Student: The target is an SGNH domain-containing protein from Roseovarius gahaiensis: MLVYPNPEAGWNVPKVLQHMIAYDGANPDDLLLTTSYDVFQARNSSAMSYLDQIAGPGIYRAYPHKALCNTLVPGRCVNAVPGKVLYYDDDHLSNTGAEFIAPQLLEAVAKALRD

The starting binder is an antibody Fv: VH: QVQLQESGPGLVAPSQSLSITCTVSGFSPRNYVDNWVRQPPGKGLEWLGMIRSNDGTVYNSALKSRLSISKDNSKSQVFLKMNSLHTDDTARYYCARIEYPSLAYWGQGTTVTVSS VL: DIVLTQSPASLSASVGETVTITCRASGNVDGYLAWYQQKQGKSPQLLVYYAKLLTDGVPSRFSGSGSGTQYSLKINSLQPDDFGSYYCQHRYNPNTFGGGTKLEIK

This is the structural model for those sequences.
Amino acid sequence: MLVYPNPEAGWNVPKVLQHMIAYDGANPDDLLLTTSYDVFQARNSSAMSYLDQIAGPGIYRAYPHKALCNTLVPGRCVNAVPGKVLYYDDDHLSNTGAEFIAPQLLEAVAKALRD
Amino acid sequence: QVQLQESGPGLVAPSQSLSITCTVSGFSPRNYVDNWVRQPPGKGLEWLGMIRSNDGTVYNSALKSRLSISKDNSKSQVFLKMNSLHTDDTARYYCARIEYPSLAYWGQGTTVTVSS
Amino acid sequence: DIVLTQSPASLSASVGETVTITCRASGNVDGYLAWYQQKQGKSPQLLVYYAKLLTDGVPSRFSGSGSGTQYSLKINSLQPDDFGSYYCQHRYNPNTFGGGTKLEIK
Repeated sequence: MLVYPNPEAGWNVPKVLQHMIAYDGANPDDLLLTTSYDVFQARNSSAMSYLDQIAGPGIYRAYPHKALCNTLVPGRCVNAVPGKVLYYDDDHLSNTGAEFIAPQLLEAVAKALRD
Repeated sequence: QVQLQESGPGLVAPSQSLSITCTVSGFSPRNYVDNWVRQPPGKGLEWLGMIRSNDGTVYNSALKSRLSISKDNSKSQVFLKMNSLHTDDTARYYCARIEYPSLAYWGQGTTVTVSS
Repeated sequence: DIVLTQSPASLSASVGETVTITCRASGNVDGYLAWYQQKQGKSPQLLVYYAKLLTDGVPSRFSGSGSGTQYSLKINSLQPDDFGSYYCQHRYNPNTFGGGTKLEIK
């Protein structure tokens, strides 16, 4: 199974959220933090193009970025949504973030089992 | 798209008070703060203060005793008041909205001249 | 209060050169530092936030770096459109701007 790249946040997500609450007076229950989907695509275009070229029977693809990018917020990749922090640092998914991408992985596994 | 426009008095006498209104149009779907910044002729930017999403205010400590920032959400307006004006308060005054994470919207600014 | 000291105050450079502007904070701002560009007669425009992240639409020849109390803005391969004033700003409590750097094209 080929697993495509996850977006990097590029900043320490929990720390930025704490700064938003402490300095900007943001409501802790209504936090939305995102990064650019265009930047994700540009940064990962070579790797994704390389993965696209791997073909053959028994090749199954998982796209975890589809759970995070251009879905909940058009043009954006989410780092945090209300009540859920999806990264524990600047590029690693939290347990909650891993739960967000799990359906994309399970879809690829389900397809492999049918074939 | 968010747009900001400042409206102020233009000319004000020393010792009087300055009131500037920032009118915000458009929708901010993300967390934001609204700031006031001024720029004296030929000089740099000076941050005056901000009003937070929770209505909390923070001011430039050197000017704090003379400043008041407030807002009226029903009119989409942010207000700056400065008391006890000096000729040194002559500047272009800007309002700016910082919408997280990376969006900064600035008004065109309004010039205030403090002169007798 | 945290004071930002920008260096140099003014800078002349030719098209195609690479320049670096520095911003030193009197205390740790923990990466909460922005860079603004202001062209003559215009409002400031945000270039860099969180020390190193580019605002959408900003060319990749701009880059921000630094941590703690030391920060830099680098402009590779200067273009005629890059001249103007540059300001750092921290978003620690309370906020302040640096004194600015005027970039003039030779």

How does it sit?

Tutor: Every structure and binding outcome here comes from prediction, with nothing measured. Numbering runs sequentially along each chain. The light chain meets a target helix: light-chain D30 pairs with K15, Y32 lies against H19, and R91 pairs with D24. Heavy-chain Y100 touches target M20 and D24, while heavy-chain P101 and light-chain Y49, Y50 and L53 surround target W11.

Student: How's binding affected by heavy-chain P101→V with light-chain D30→R?

Tutor: Very negatively, in the prediction. The proline rests against target W11 and L33, and the aspartate forms a salt bridge with target K15. Arginine might repel that lysine, but the candidate has no reliable pose, and neither substitution can be blamed alone.

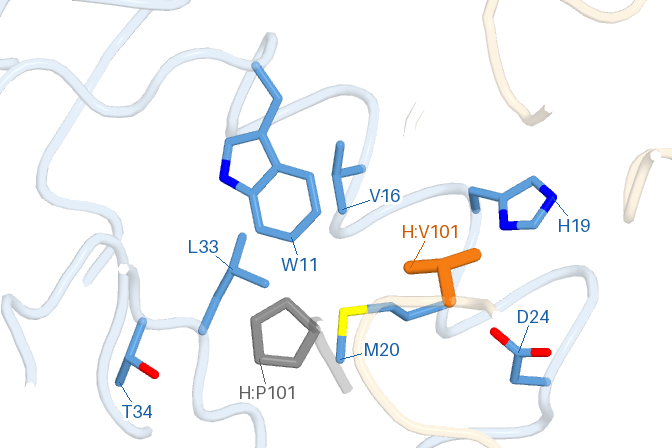
Heavy-chain P101→V is overlaid on the earlier pose, old side chain gray and new orange, with target residues including W11 and L33 in blue. Dashes in these pictures mark polar contacts in a single prediction; the text goes by what most predictions agree on, which may be fewer bonds.

Student: Does heavy-chain M50→L with N54→Y reduce affinity?

Tutor: Yes, predicted affinity decreases. Heavy-chain M50 only grazes target Y23, while N54 lies against target G25. A bulky tyrosine may fit poorly there, but the new pose is uncertain and the substitutions can't be separated.

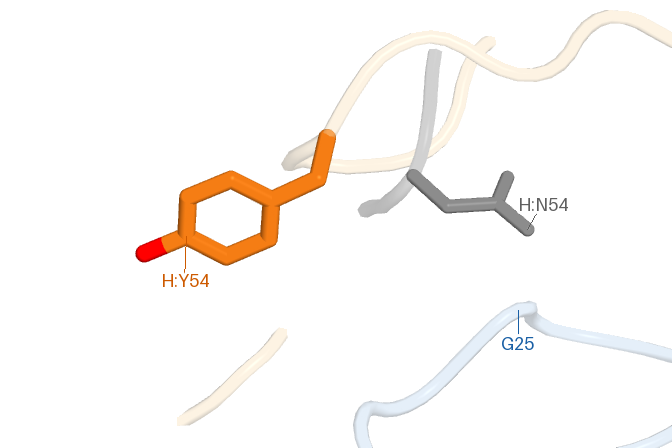
Heavy-chain N54→Y is overlaid on the earlier pose beside target G25.

Student: Is the light-chain Y32→S candidate going to bind worse?

Tutor: Yes, it's predicted to. The tyrosine hydrogen-bonds to the backbone of target K15 and leans on H19. Serine gives no dependable pose, but is probably too small to cover that part of the helix.

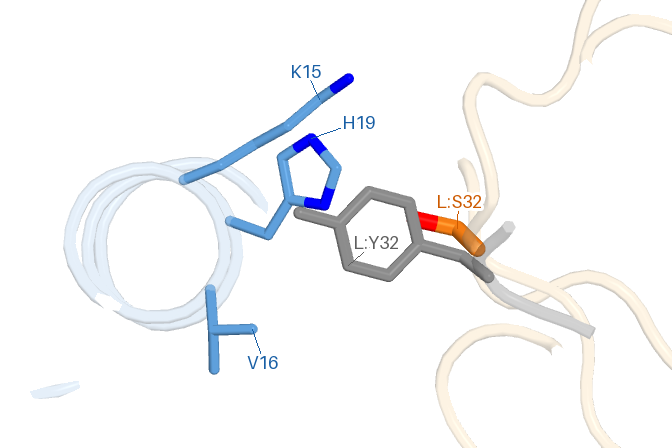
Light-chain Y32→S appears with target K15, V16 and H19.

Student: How's binding affected by light-chain Y92→D?

Tutor: It isn't, really, as modelled. Packing against target Y23 gives way to a backbone hydrogen bond, and heavy-chain M50 now meets Y23, perhaps compensating. The starting design remains the current lead.

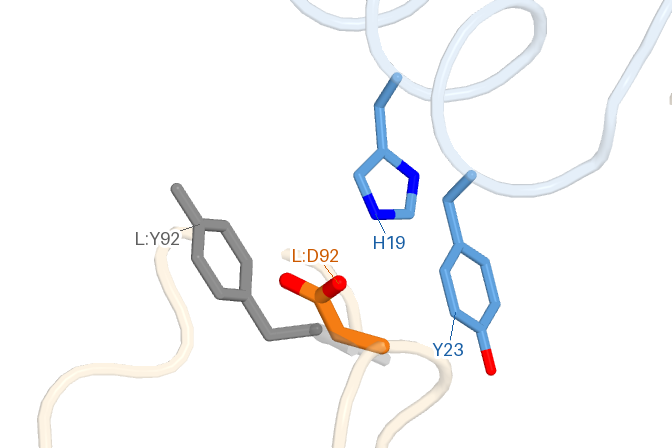
Light-chain Y92→D appears with target H19 and Y23.

Student: Does light-chain Y32→F reduce affinity?

Tutor: No, predicted affinity increases. Removing the hydroxyl costs the hydrogen bond to target K15, but the ring now lies across K15, V16 and H19. Taken with the serine result, this suggests the ring is what matters. This candidate becomes the current lead.

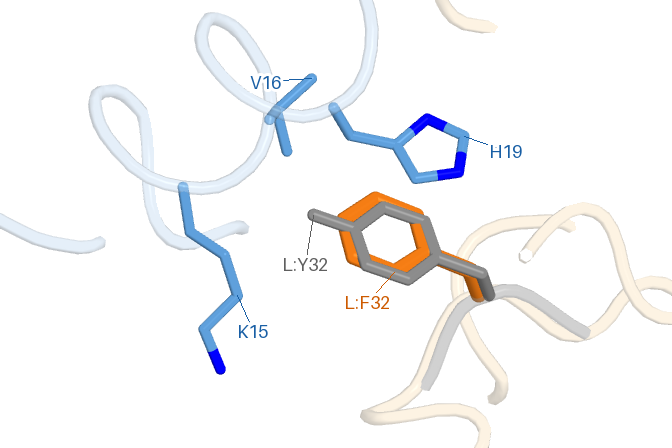
Light-chain Y32→F appears with target K15, V16 and H19.

Student: Is the light-chain G31→D candidate going to bind worse?

Tutor: No, better, by prediction. Neither residue holds a steady target contact here, but light-chain Y50 gains a hydrogen bond to target K15 and packing against K15 and V16. The benefit may be indirect, or come from negative charge near the lysine. The substitution is kept.

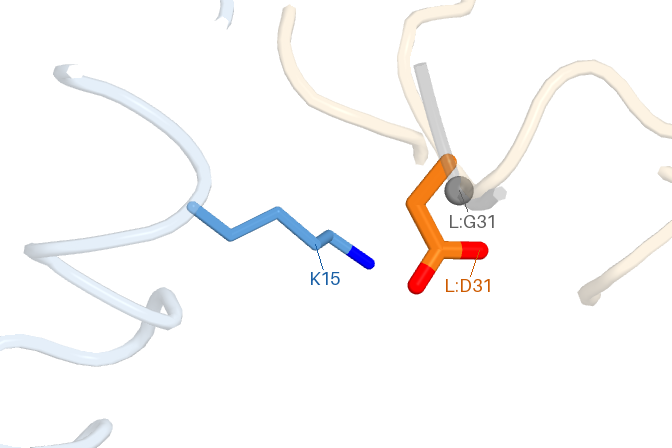
Light-chain G31→D appears with target K15.

Student: How's binding affected by light-chain N93→S?

Tutor: Hardly at all, as computed. Asparagine rests on target Y23, which the shorter serine only brushes, so that contact seems to contribute little. The current lead stands.

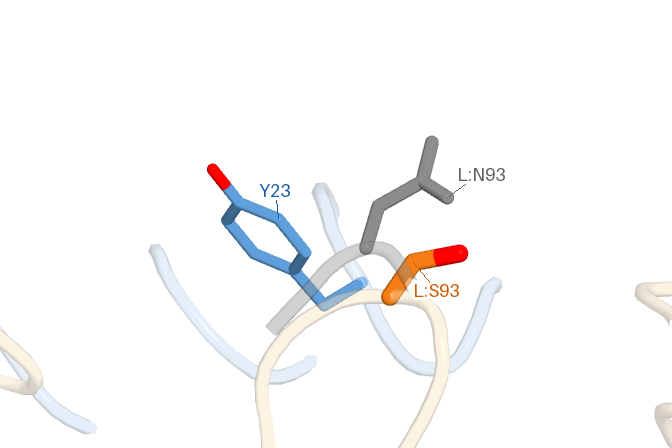
Light-chain N93→S appears with target Y23.

Student: Does light-chain R91→G reduce affinity?

Tutor: No, predicted affinity seems steady. The salt bridge to target D24 disappears, but the hydrogen bond to target H19 survives because it uses the binder's backbone. Light-chain N93 also gains a bond to the backbone of target Y23, possibly offsetting the loss. The current lead keeps arginine.

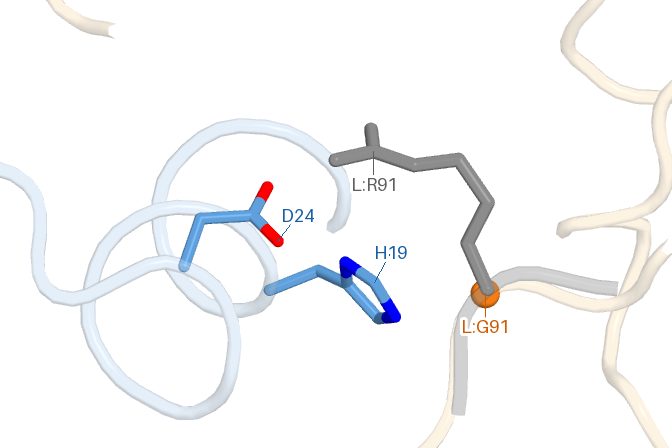
Light-chain R91→G appears with target H19 and D24.

Student: Is the light-chain Y49→R candidate going to bind worse?

Tutor: No, about equally, in the prediction. This framework position loses its packing against target W11 and puts a positive charge near target R76. Both look unfavorable, but new contacts, including a salt bridge from heavy-chain E99 to R76, may balance them. It isn't carried forward.

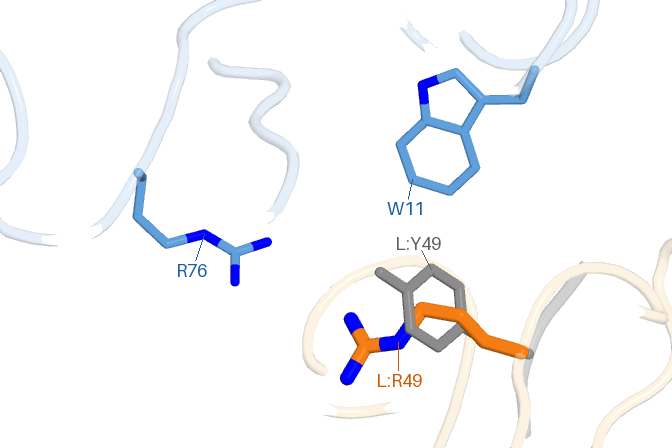
Light-chain Y49→R appears with target W11 and R76.

Student: How's binding affected by heavy-chain P101→I?

Tutor: Positively, as modelled. In the current lead, this CDR-H3 proline touches target W11 and T34. Isoleucine touches W11 and M20, while heavy-chain Y100 leaves M20 and meets target R76. A larger aliphatic side chain plausibly suits the hydrophobic tryptophan and methionine. The similar valine fares badly earlier, but it comes paired with a charge reversal. Isoleucine joins the current lead.

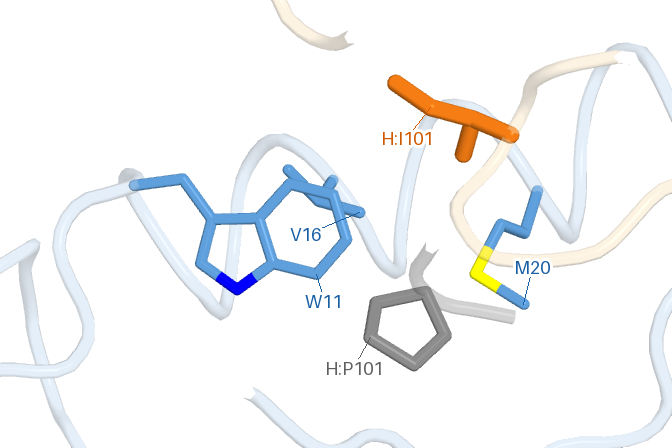
Heavy-chain P101→I appears with target W11, V16 and M20, the old binder overlaid on the new pose.

Student: Does heavy-chain S53→H reduce affinity?

Tutor: No, computed affinity holds steady. Serine hydrogen-bonds to the backbone of target D24, whereas histidine makes no lasting contact. Gains nearby may compensate: heavy-chain R30 pairs with target D30, and heavy-chain N31 meets target A26 and N27. Serine stays.

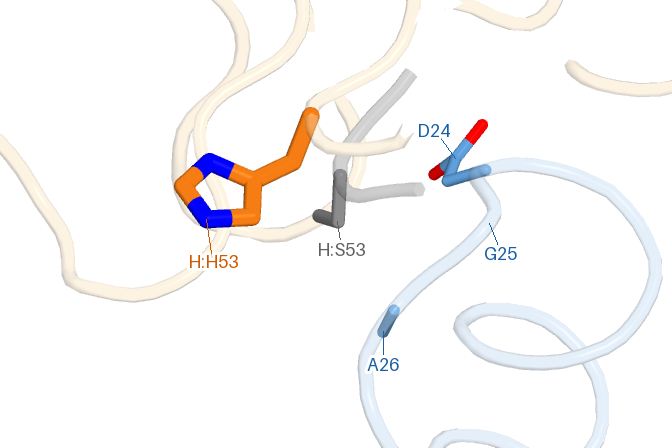
Heavy-chain S53→H appears with target D24, G25 and A26.

Student: Is the candidate with heavy-chain Y100→H and light-chain T55→A going to bind worse?

Tutor: No, it's expected to bind about equally. Heavy-chain position 100 trades target R76 for packing against W11 and T34, with hydrogen bonds to T34. Light-chain position 55 has no stable contact either way. The added bonds bring no evident net gain, and neither substitution is kept.

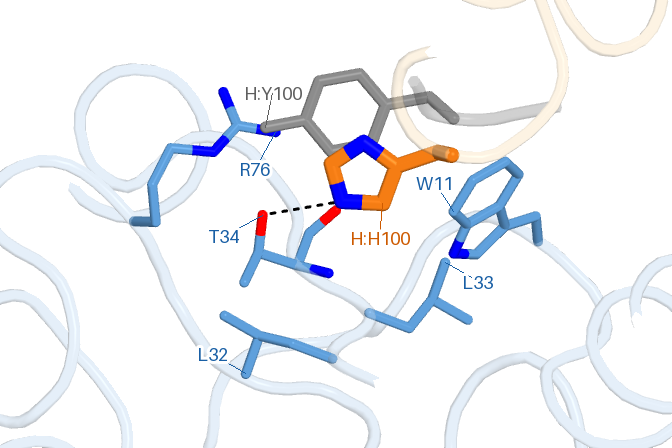
Heavy-chain Y100→H appears with target residues including W11, T34 and R76.

Student: How's binding affected by light-chain N93→L?

Tutor: It isn't, really, by prediction. Leucine keeps the packing against target Y23 but loses asparagine's hydrogen bond to its backbone. As with serine, the position looks tolerant. The current lead is unchanged.

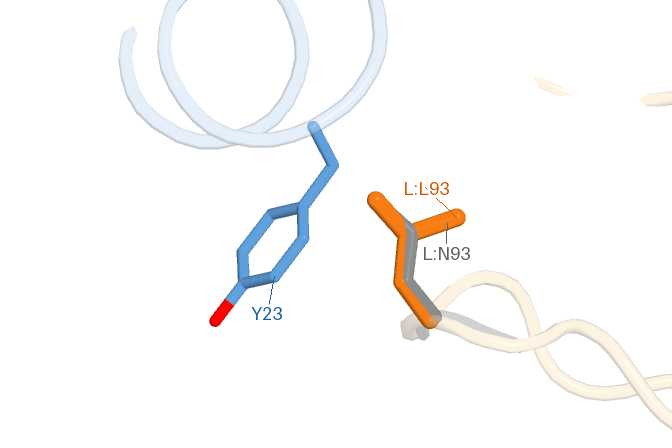
Light-chain N93→L appears with target Y23.

Student: Does heavy-chain E99→F with Y100→Q reduce affinity?

Tutor: No, predicted affinity rises. The glutamate has no steady contact, whereas phenylalanine lies against target R76, taking over from the tyrosine. Glutamine settles against target W11 and L33 and hydrogen-bonds to the backbone and side chain of T34. An aromatic ring suits arginine's flat charged group, and an amide can both donate and accept hydrogen bonds, so either could help. Both enter the current lead.

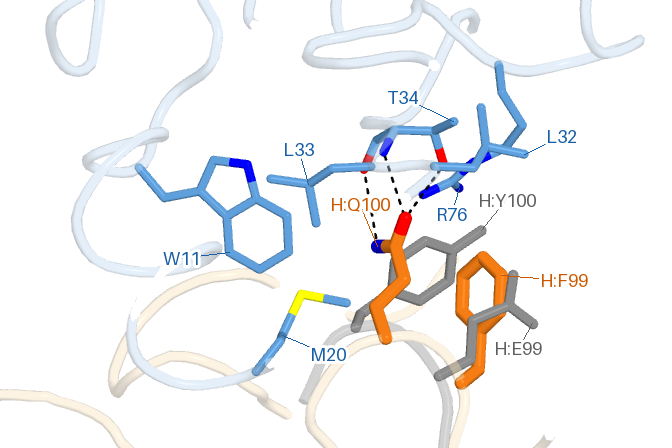
Heavy-chain E99→F and Y100→Q appear with target residues including W11, L33, T34 and R76.

Student: Is the heavy-chain F99→V candidate going to bind worse?

Tutor: No, about equally, as modelled. Valine loses the contact with target R76, while others appear, including a salt bridge from heavy-chain R30 to target D30. The ring seems dispensable, so the preceding gain may owe more to the glutamine or to removing the glutamate. Phenylalanine stays.

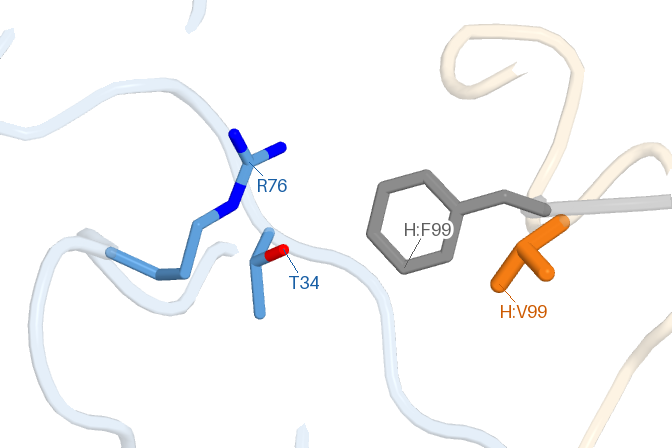
Heavy-chain F99→V appears with target T34 and R76.

Student: How's binding affected by light-chain F32→G?

Tutor: Negatively, in the prediction. Glycine gives up the packing across target K15, V16 and H19, and light-chain D30 and Y50 lose hydrogen bonds to K15. The ring probably supports its neighbors as well as covering the helix. The current lead retains it.

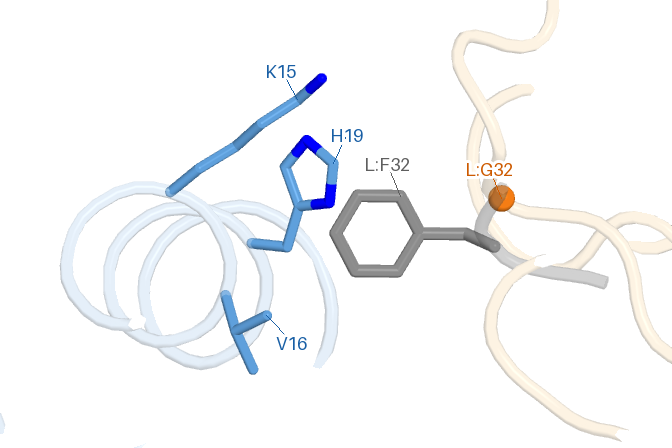
Light-chain F32→G appears with target K15, V16 and H19.

Student: Does heavy-chain S53→V reduce affinity?

Tutor: No, modelled affinity seems steady. Valine preserves the backbone-to-backbone bond with target D24 and exchanges serine's side-chain bond for packing against target G25 and A26. That looks like an even trade, and it isn't adopted.

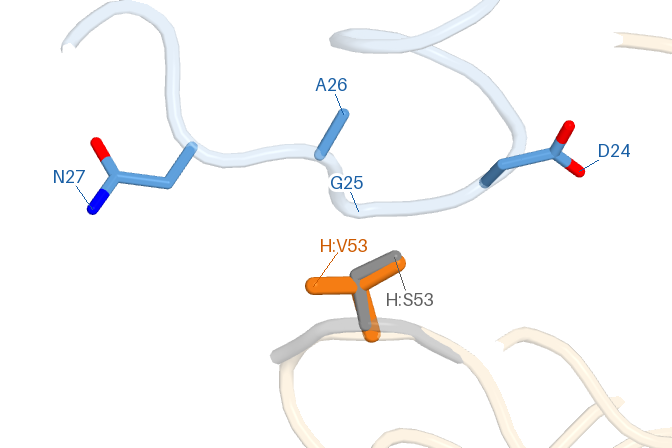
Heavy-chain S53→V appears with target D24, G25, A26 and N27.

Student: Is the heavy-chain R30→T candidate going to bind worse?

Tutor: No, about equally, by prediction. In the current lead the arginine only skims target L32, and threonine makes no consistent contact, so there seems little to lose. Arginine stays.

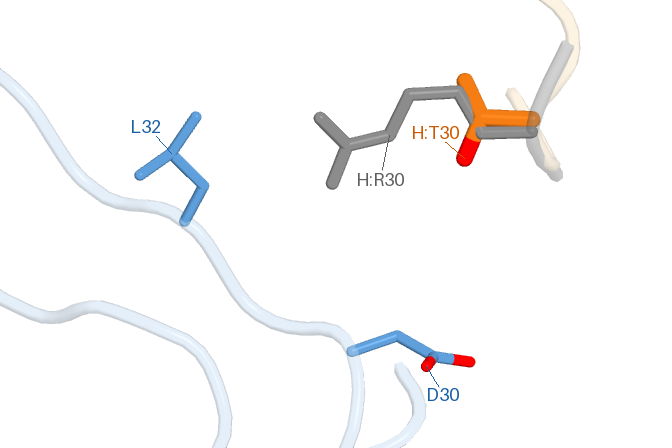
Heavy-chain R30→T appears with target D30 and L32.

Student: Which design comes out best overall?

Tutor: The one carrying light-chain G31→D and Y32→F with heavy-chain E99→F, Y100→Q and P101→I. It's predicted to bind far better than the start, with a confidently modelled interface: VH: QVQLQESGPGLVAPSQSLSITCTVSGFSPRNYVDNWVRQPPGKGLEWLGMIRSNDGTVYNSALKSRLSISKDNSKSQVFLKMNSLHTDDTARYYCARIFQISLAYWGQGTTVTVSS VL: DIVLTQSPASLSASVGETVTITCRASGNVDDFLAWYQQKQGKSPQLLVYYAKLLTDGVPSRFSGSGSGTQYSLKINSLQPDDFGSYYCQHRYNPNTFGGGTKLEIK

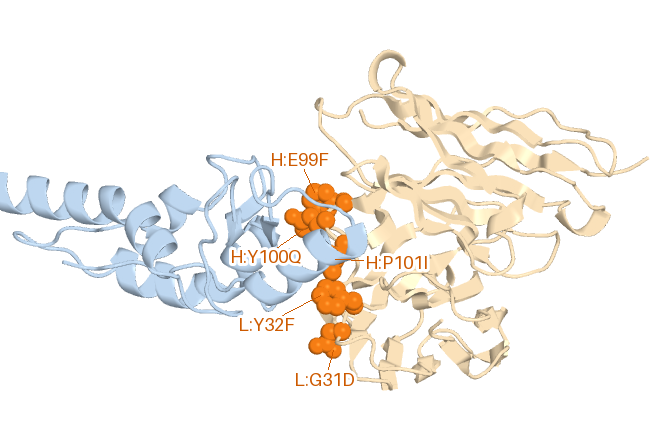
The final complex shows the target in pale blue and the binder in pale orange, with side chains that differ from the start as orange spheres.

Student: So what does this target want from a binder?

Tutor: The predictions favor an aromatic ring at light-chain 32, covering target K15, V16 and H19, with phenylalanine preferred to tyrosine. They also favor acidic residues beside it: light-chain D30 and D31 both form salt bridges with target K15 in the final model.

On the heavy chain, they favor hydrophobic isoleucine at 101 against target W11 and M20. They also favor glutamine at 100, bonding to target T34, together with a nonpolar residue at 99. Light-chain 49 and 91 to 93 and heavy-chain 30 and 53 tolerate the substitutions tried, without gain.

The predictions argue against small residues at light-chain 32 and against heavy-chain M50→L paired with N54→Y. They argue most strongly against heavy-chain P101→V paired with light-chain D30→R, where positive charge beside target K15 is a plausible cause.